The target is a NUDIX domain-containing protein from Chloroflexota, possibly a single domain of it.

Target sequence: MAGKRDFGMGQIVEAVSAGAIILREVEGKLKIALAQHQKSPDDWALPKGHVEPGETIEQTARREVYEETGLSNIQLIKYLGLVTRQSVRDTGVIQLKKIHYYLAYSPIGHSEELPTDAKFKGVAWFTPEEILALVPHKEDLTFLKEQLEPLFS

Starting nanobody (VHH), numbered sequentially along the chain: QVQLQESGGGLVQAGGSLRLSCTVSGRTSSIVALGWFRQAAGKGREFVAAMDLSSGSTYHTDSVKGRFTISKDSAKNTMYLQMNSLKPEDTAVYYCAHRTVNPTVPHELLYINWGQGTQVTVSS

Structure prediction before any mutation:
């Protein structure tokens, strides 16, 4: 028997999502897209959502970006990596969220930028400095700083 | 996919010249631009020069403007960096890279595949 410590915890439930960090050149600077939640003007998120049956990770990222921001025809640059977030439900079940992110580019003027997902009302473009104050999850901030370090140096 | 291979690095005296080559192979039809970056020991990667393949437009960072010239030979799928009036501060590993997107900002994150690099050392 492997000598690993048993945590004595309940069931672990995994959820797999995909999204993108989307760049645009605005007035000579690279900016990053955030989706705005419908309920609050200060509620910003990186666009992402659950992988659906039959989808690849890339297909999910493109679909969720379109649904949450209205950005179509994004140009994928590369796969960046995986963010893992963990929470504990009231039942004691551990929810493990795995989020795959692509780096992408969206040229100005190629999309209507109108979400089709009712939970979102728009997209806006932020400098790397502004992103540090607006992205709500520290795991996402750590990922951004590590994977896109040249933007934050 | 796309593969890039640098050559032409070496040791040169200050005031001298070198020509770097970047041979491009694989699926090249999606390439929008080719670029040169450099990394000195203990420093971040710095943009040097790029060429937009559709327009032929070139861009150089200020510190090499007038000294370095980027060019291509389309028959050989080769990009060149002619480096004249070399200075000790030009000492670095030089990388070629390509991108498939077309902004004007010379940021390394826009470049997808990279060569292994070629060392340029400029002695005083």
């Amino acid at each position: 028997m492997a000598g690993k410590r048993d945590f004595g915890m309940g069931q672990i439930v995994e959820a797999v999502s995909a999204g993108a960090i989307i760049l645009r050149e605005v007035e000579g600077k690279l900016k990053i897209a955030l989706a705005q939640h419908q309920k609050s003007p200060d509620d910003w998120a990186l666009p992402k959502g659950h992988v659906e049956p039959g989808e690849t990770i890339e297909q999910t990222a493109r679909r969720e970006v379109y649904e949450e921001t209205g950005l179509s025809n994004i140009q994928l640059i590369k796969y960046l990596g995986l963010v893992t977030r963990q929470s504990v439900r009231d039942t004691g079940v551990i929810q493990l969220k795995k989020i795959h992110y692509y780096l992408a580019y969206s040229p100005i003027g190629h999309s209507e930028e109108l979400p089709t997902d009712a939970k979102f009302k728009g997209v806006a473009w932020f400098t790397p400095e502004e992103i540090l104050a607006l992205v709500p999850h520290k795991e996402d901030l750590t990922f951004l700083k590590e994977q896109l370090e040249p933007l934050f140096s | 996919q796309v593969q890039l291979q640098e050559s032409g690095g070496g040791l040169v005296q200050a005031g001298g010249s070198l020509r770097l080559s970047c041979t491009v192979s694989g699926r090249t039809s999606s390439i929008v631009a080719l670029g040169w970056f450099r990394q000195a020991a203990g420093k971040g990667r710095e943009f040097v020069a790029a060429m937009d393949l559709s327009s032929g437009s070139t861009y150089h960072t200020d510190s090499v403007k007038g000294r370095f010239t980027i060019s291509k030979d389309s028959a050989k799928n080769t990009m060149y960096l002619q480096m004249n009036s070399l200075k000790p501060e030009d000492t670095a590993v030089y990388y070629c890279a390509h991108r498939t997107v077309n902004p004007t900002v010379p940021h390394e994150l826009l470049y997808i595949n990279w060569g292994q690099g070629t060392q340029v050392t400029v002695s005083s």

All structures and binding outcomes described here are computed predictions, not measurements.

Trial 1 makes the replacement S29F in the binder's CDR1, where the serine has no lasting contact with the target. The change is predicted to be neutral, and the starting design remains the parent. F29 makes no lasting contact either, so the ring probably has nothing to act on. Elsewhere, binder L110 leaves target L30.

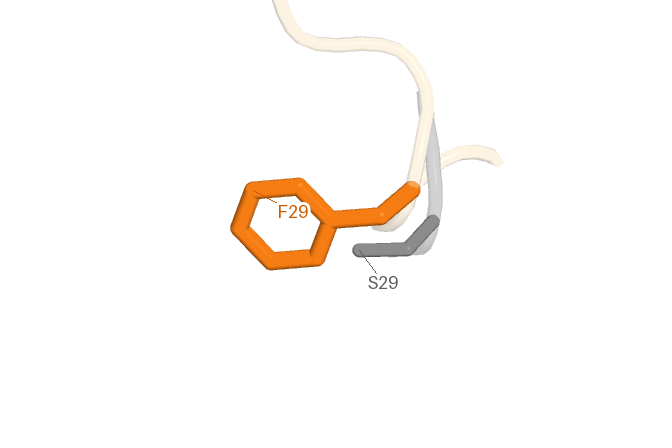
S29F has no target residue near enough to draw; in these close-ups the old side chain is gray, the new one orange and target residues blue. In every panel, a dashed line is a polar contact in that particular model; the discussion ignores those that don't recur across predictions.

Trial 2 combines P103I, T104K, V105K and H107F in CDR3. In the parent, P103 rests on target E25 and Y105, and T104 hydrogen-bonds to E25 through both backbone and side chain. V105 lies against target E25, G28 and L30, and H107 against L30, P150 and L151. Predicted affinity holds steady, and the parent stays.

I103 now meets target L23, L30 and Y105, while F107 keeps the histidine's partners. K104 retains only the backbone bond to E25, and K105 exchanges packing for a hydrogen bond to the G28 backbone. Binder V101 gains target I77, L109 gains target L103 and a backbone bond to K78, and L110 loses L30. Gains and losses may simply cancel.

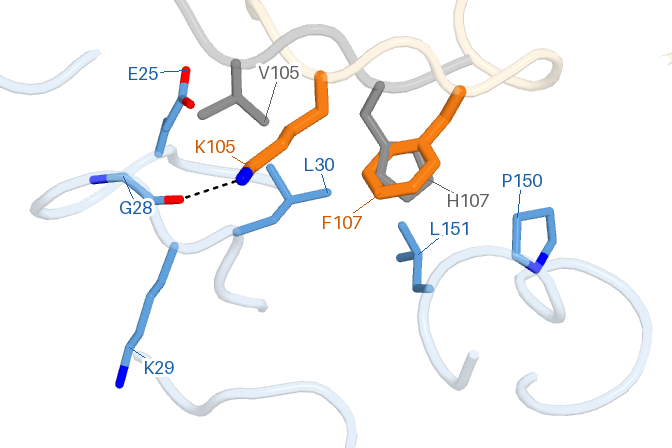
H107F and V105K are shown with target E25, G28, K29, L30, P150 and L151.

Trial 3 pairs V101L with L109F. Binder V101 sits on the strand residues Q75 and Y105 of the target, and L109 on its helix residues L148, P150 and L151. The variant is a far poorer predicted binder and is dropped. It cannot be placed reliably on the target, so its contacts are unknown. Both side chains grow while staying nonpolar, which suggests crowding at one site or both.

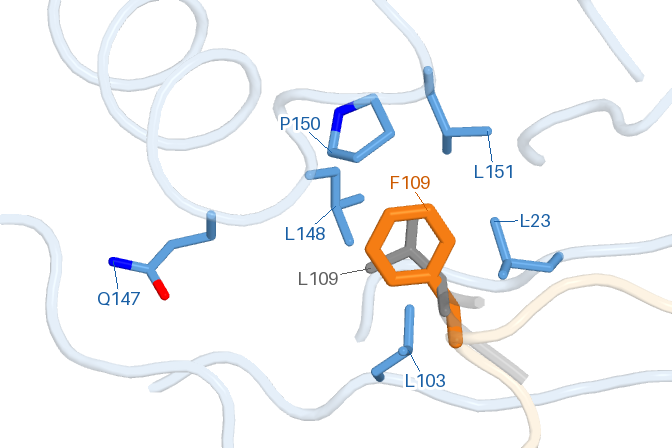
L109F is shown with target L23, L103, Q147, L148, P150 and L151.

Trial 4 tests V101Y and P103R. The old residues share target Y105, with V101 also touching Q75 and P103 touching E25. Predicted affinity falls sharply, leaving the parent in place. No dependable binding geometry emerges. The added bulk or the loss of proline's backbone constraint could unsettle the loop, but the effects cannot be separated.

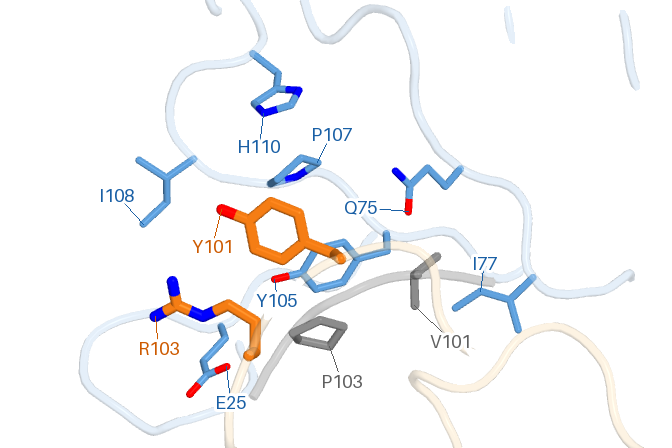
V101Y and P103R appear with target E25, Q75, I77, Y105, P107, I108 and H110.

Trial 5 brings together P103E, T104K, V105L and L110I. The first three original residues all contact target E25, with P103 also on Y105 and V105 on G28 and L30; binder L110 leans on L30 too. The set is predicted to be severely damaging and is discarded. The binder's position is again uncertain. A glutamate at 103 might be repelled by target E25, although any of the replacements could contribute.

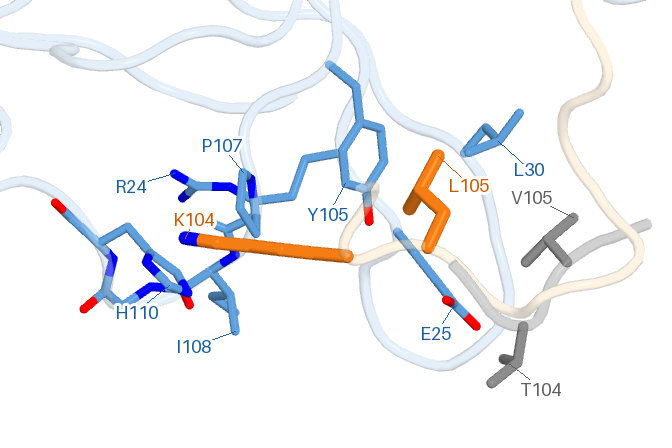
V105L and T104K, superposed on the parent's pose, are shown with target R24, E25, L30, Y105, P107, I108, G109 and H110.

Trial 6 makes V101T and P103R, replacing the valine on target Q75 and Y105 and the proline on E25 and Y105. The pair is predicted to be harmful and is not kept. The model finds no trustworthy placement. Threonine is about the size of valine, so bulk at 101 cannot explain this loss; its polarity, the arginine or their combination might.

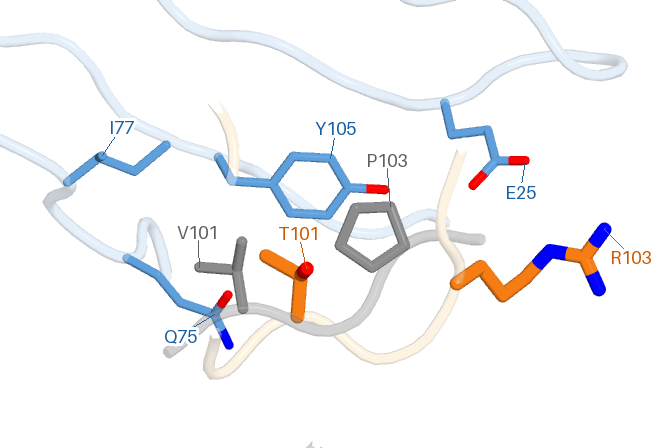
V101T and P103R are drawn beside target E25, Q75, I77 and Y105.

Trial 7 couples P103R with I112P. Binder P103 contacts target E25 and Y105, while I112 lies on target I77. Together they are predicted to be tolerated, with no gain, so the parent is unchanged. P112 still meets I77. R103 only grazes E25 and Y105, forming no salt bridge, and binder T104 loses its backbone bond to E25. Since arginine can be accommodated here, the losses in trials 4 and 6 probably involve position 101, alone or together with 103.

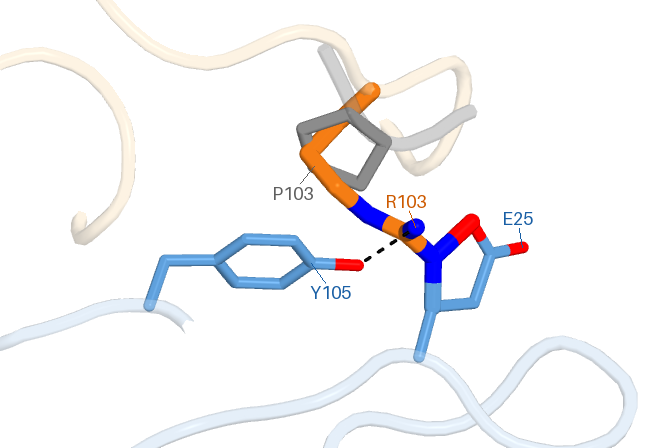
P103R is shown next to target E25 and Y105.

Trial 8 introduces V105L and I112G. The valine touches target E25, G28 and L30, and the isoleucine touches target I77. Predicted affinity rises, and this variant becomes the parent. L105 keeps the valine's partners, G112 merely brushes I77 and K78, and binder L110 gains target Y105. T104 gives up its hydrogen bonds to E25. Leucine may fit its surface better, or glycine may let the end of CDR3 settle more comfortably; neither can be credited alone.

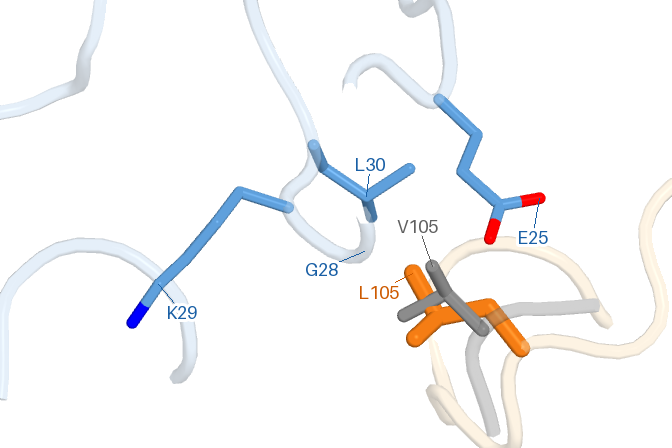
V105L is shown against target E25, G28, K29 and L30.

Trial 9 tries V101Q, at the valine that lies on target Q75 and Y105. The replacement is predicted to be harmless but brings no advantage, and it is not carried forward. Q101 keeps Y105 and loses Q75. Binder T104 recovers its hydrogen bonds to target E25, and L105 adds a backbone bond to the same residue. Position 101 can therefore take a longer, polar side chain in this parent, and extra hydrogen bonds need not raise predicted affinity.

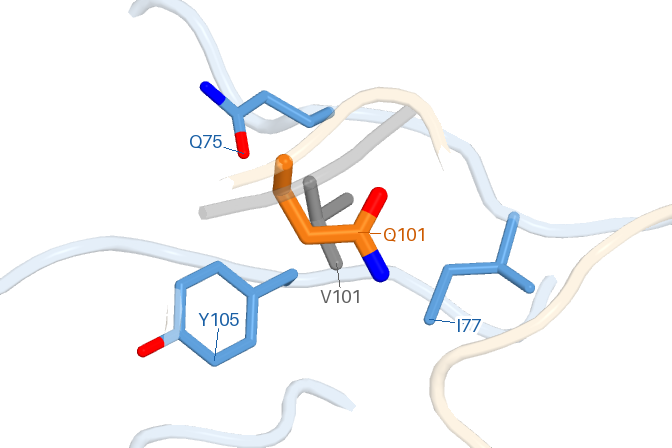
V101Q appears with target Q75, I77 and Y105.

Trial 10 makes Y111M, at a CDR3 tyrosine that only skims target I77. The result is a poorer predicted binder, so the tyrosine stays. M111 skims I77 just as lightly, and the contacts do not explain the loss. The ring may help support the loop's own shape.

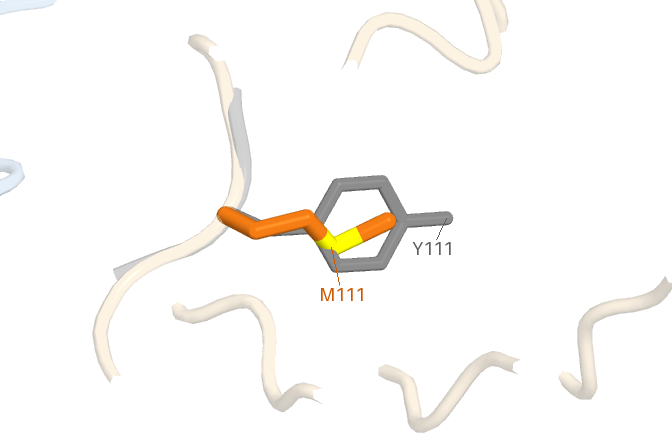
Y111M is shown with no target residue close enough to draw.

Trial 11 tests G112L, where the parent's glycine has only marginal contact with target I77 and K78. This is predicted to be deleterious, and glycine is retained. L112 does pack against both residues, yet the added contact does not pay. Together with trial 8, this suggests that room or backbone freedom at 112 is worth more than a large nonpolar side chain.

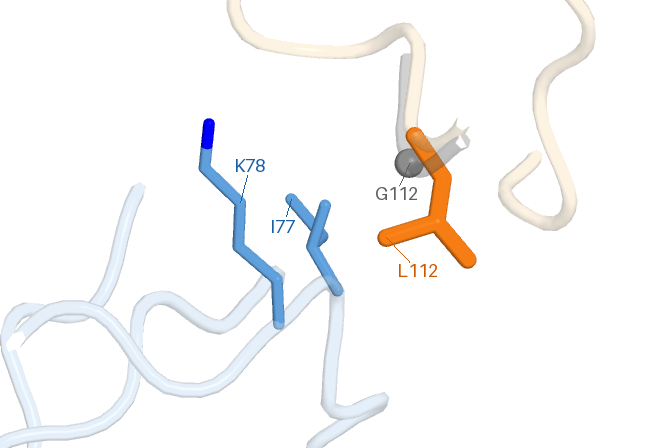
G112L is drawn with target I77 and K78.

Trial 12 makes P103Y at the proline resting on target E25 and Y105. Predicted affinity falls, and the parent stands. Y103 lies against E25 and hydrogen-bonds to it, but no longer touches target Y105. The large ring may be awkward to fit here, at a cost the new bond does not cover.

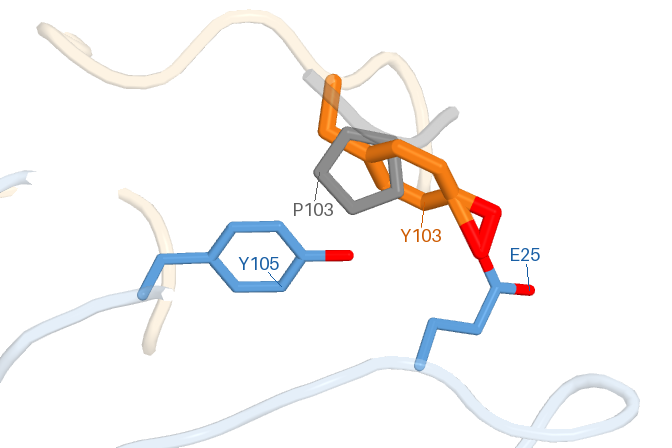
P103Y is shown beside target E25 and Y105.

Trial 13 makes P103S, at the same proline between target E25 and Y105. The replacement is predicted to be beneficial and gives the new parent. S103 hydrogen-bonds to E25 while staying in touch with Y105, and binder V101 gains target I77. Serine and tyrosine both offer a hydroxyl to the glutamate, so the likely difference is that serine delivers it with little bulk.

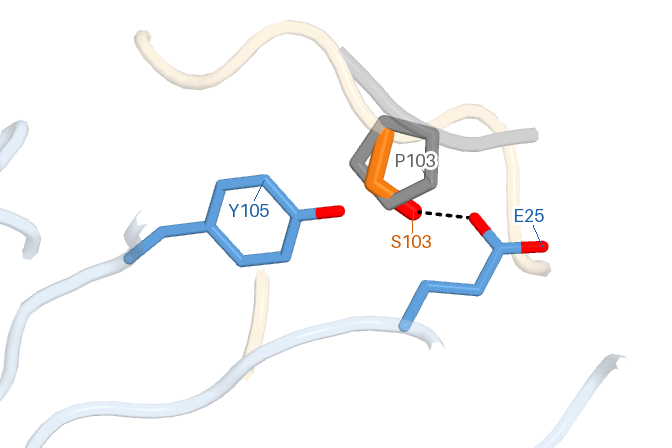
P103S is shown beside target E25 and Y105.

Trial 14 combines S54A in CDR2 with T100D, N102E and P106F in CDR3. Binder S54 and P106 have no persistent target contact, while T100 just reaches target L76 and N102 just reaches Q75. The variant is a better predicted binder and becomes the parent with all four replacements.

D100 forms a backbone hydrogen bond to target Q75, E102 lightly touches target Y105, and A54 and F106 still make no stable contact. Binder T104 packs on E25 and regains its backbone and side-chain bonds to it, while V101 loses Q75 and S103 loses Y105. Neither new acidic residue forms a salt bridge, so a shift in loop shape is a plausible cause, though no single replacement is isolated.

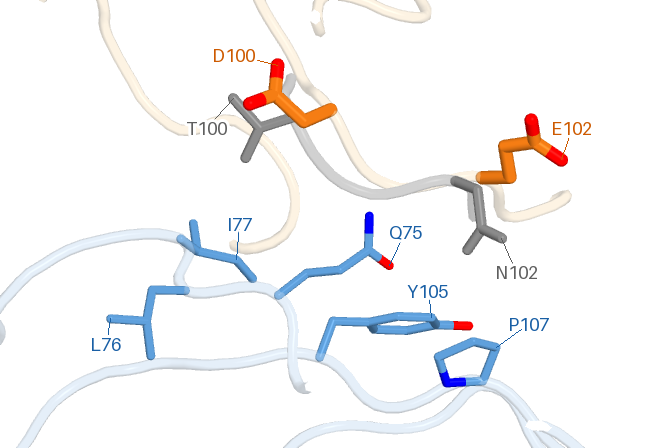
T100D and N102E appear with target Q75, L76, I77, Y105 and P107.

Trial 15 makes L105Y in the binder, where the leucine covers target E25, G28, K29 and L30. This is predicted to be strongly deleterious, and leucine is kept. The tyrosine retains all those partners except K29 and hydrogen-bonds to the G28 backbone, while binder L109 gains L30. However, D100 loses its bond to Q75, S103 its bond to E25, and T104 its backbone bond to E25. The rigid ring probably displaces the loop from these anchors, whereas the flexible lysine of trial 2 reached G28 in a variant with no net predicted loss.

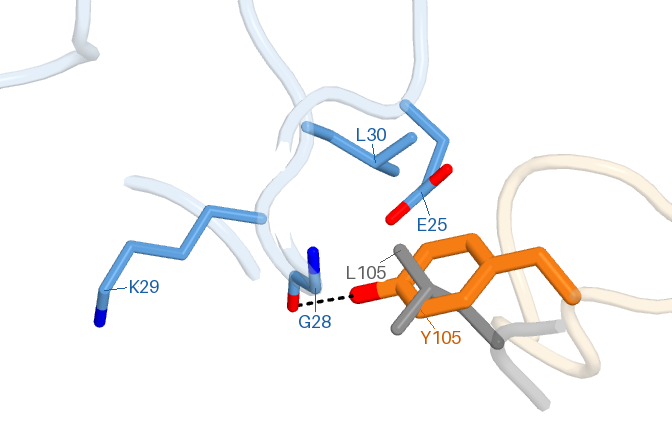
Binder L105Y is shown with target E25, G28, K29 and L30.

Trial 16 tests L109Y, at a leucine nestled against target L103, L148 and L151. Predicted affinity falls steeply, and the parent is retained. Y109 touches P150 and L151 but loses L103 and L148, and binder H107 and E108 both come away from P150. The ring seems too large for this nonpolar recess, which also fits the result of the pair containing L109F in trial 3.

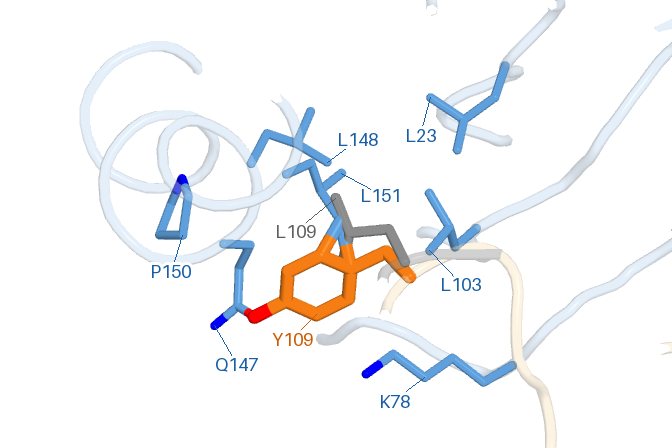
L109Y is drawn among target L23, K78, L103, Q147, L148, P150 and L151.

The best design overall comes from trial 14 and carries S54A, T100D, N102E, P103S, V105L, P106F and I112G. It is a far better predicted binder than the starting nanobody, and its interface is modelled with confidence.

Final sequence: QVQLQESGGGLVQAGGSLRLSCTVSGRTSSIVALGWFRQAAGKGREFVAAMDLASGSTYHTDSVKGRFTISKDSAKNTMYLQMNSLKPEDTAVYYCAHRDVESTLFHELLYGNWGQGTQVTVSS

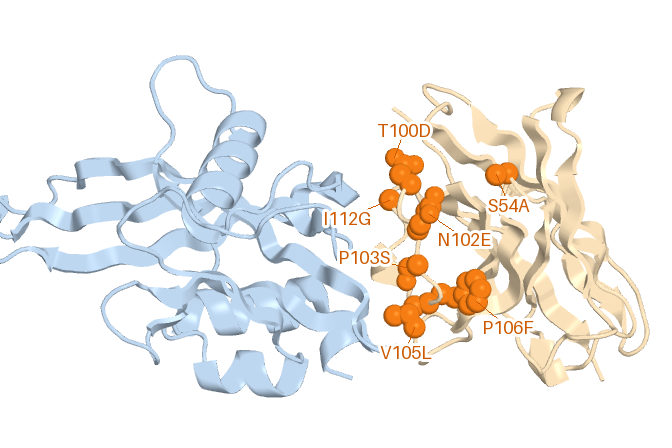
The final complex shows the target in pale blue, the binder in pale orange and the side chains that differ from the start as orange spheres.

Against this target, the predictions favor an interface carried by CDR3, with polar anchors beside a nonpolar patch. Target E25 is best met by small hydroxyl side chains, binder S103 and T104, and target Q75 by the backbone of D100. Binder V101 covers target I77 and Y105, though glutamine is also tolerated at that position.

On the nonpolar side, the predictions favor leucine at binder 105, over target G28, K29 and L30, and at 109, against target L103, L148 and L151. Binder L110 spans target L30 and Y105, while H107 and E108 lie on the helix at P150. Glycine at 112 and tyrosine at 111 are preferred despite scant contact.

The predictions disfavor tyrosine at 103 and especially at 105 or 109, methionine at 111 and leucine at 112. Changing 101 and 103 together also fares poorly in the pairs tried. An added contact appears worthwhile only when the rest of the loop stays well seated.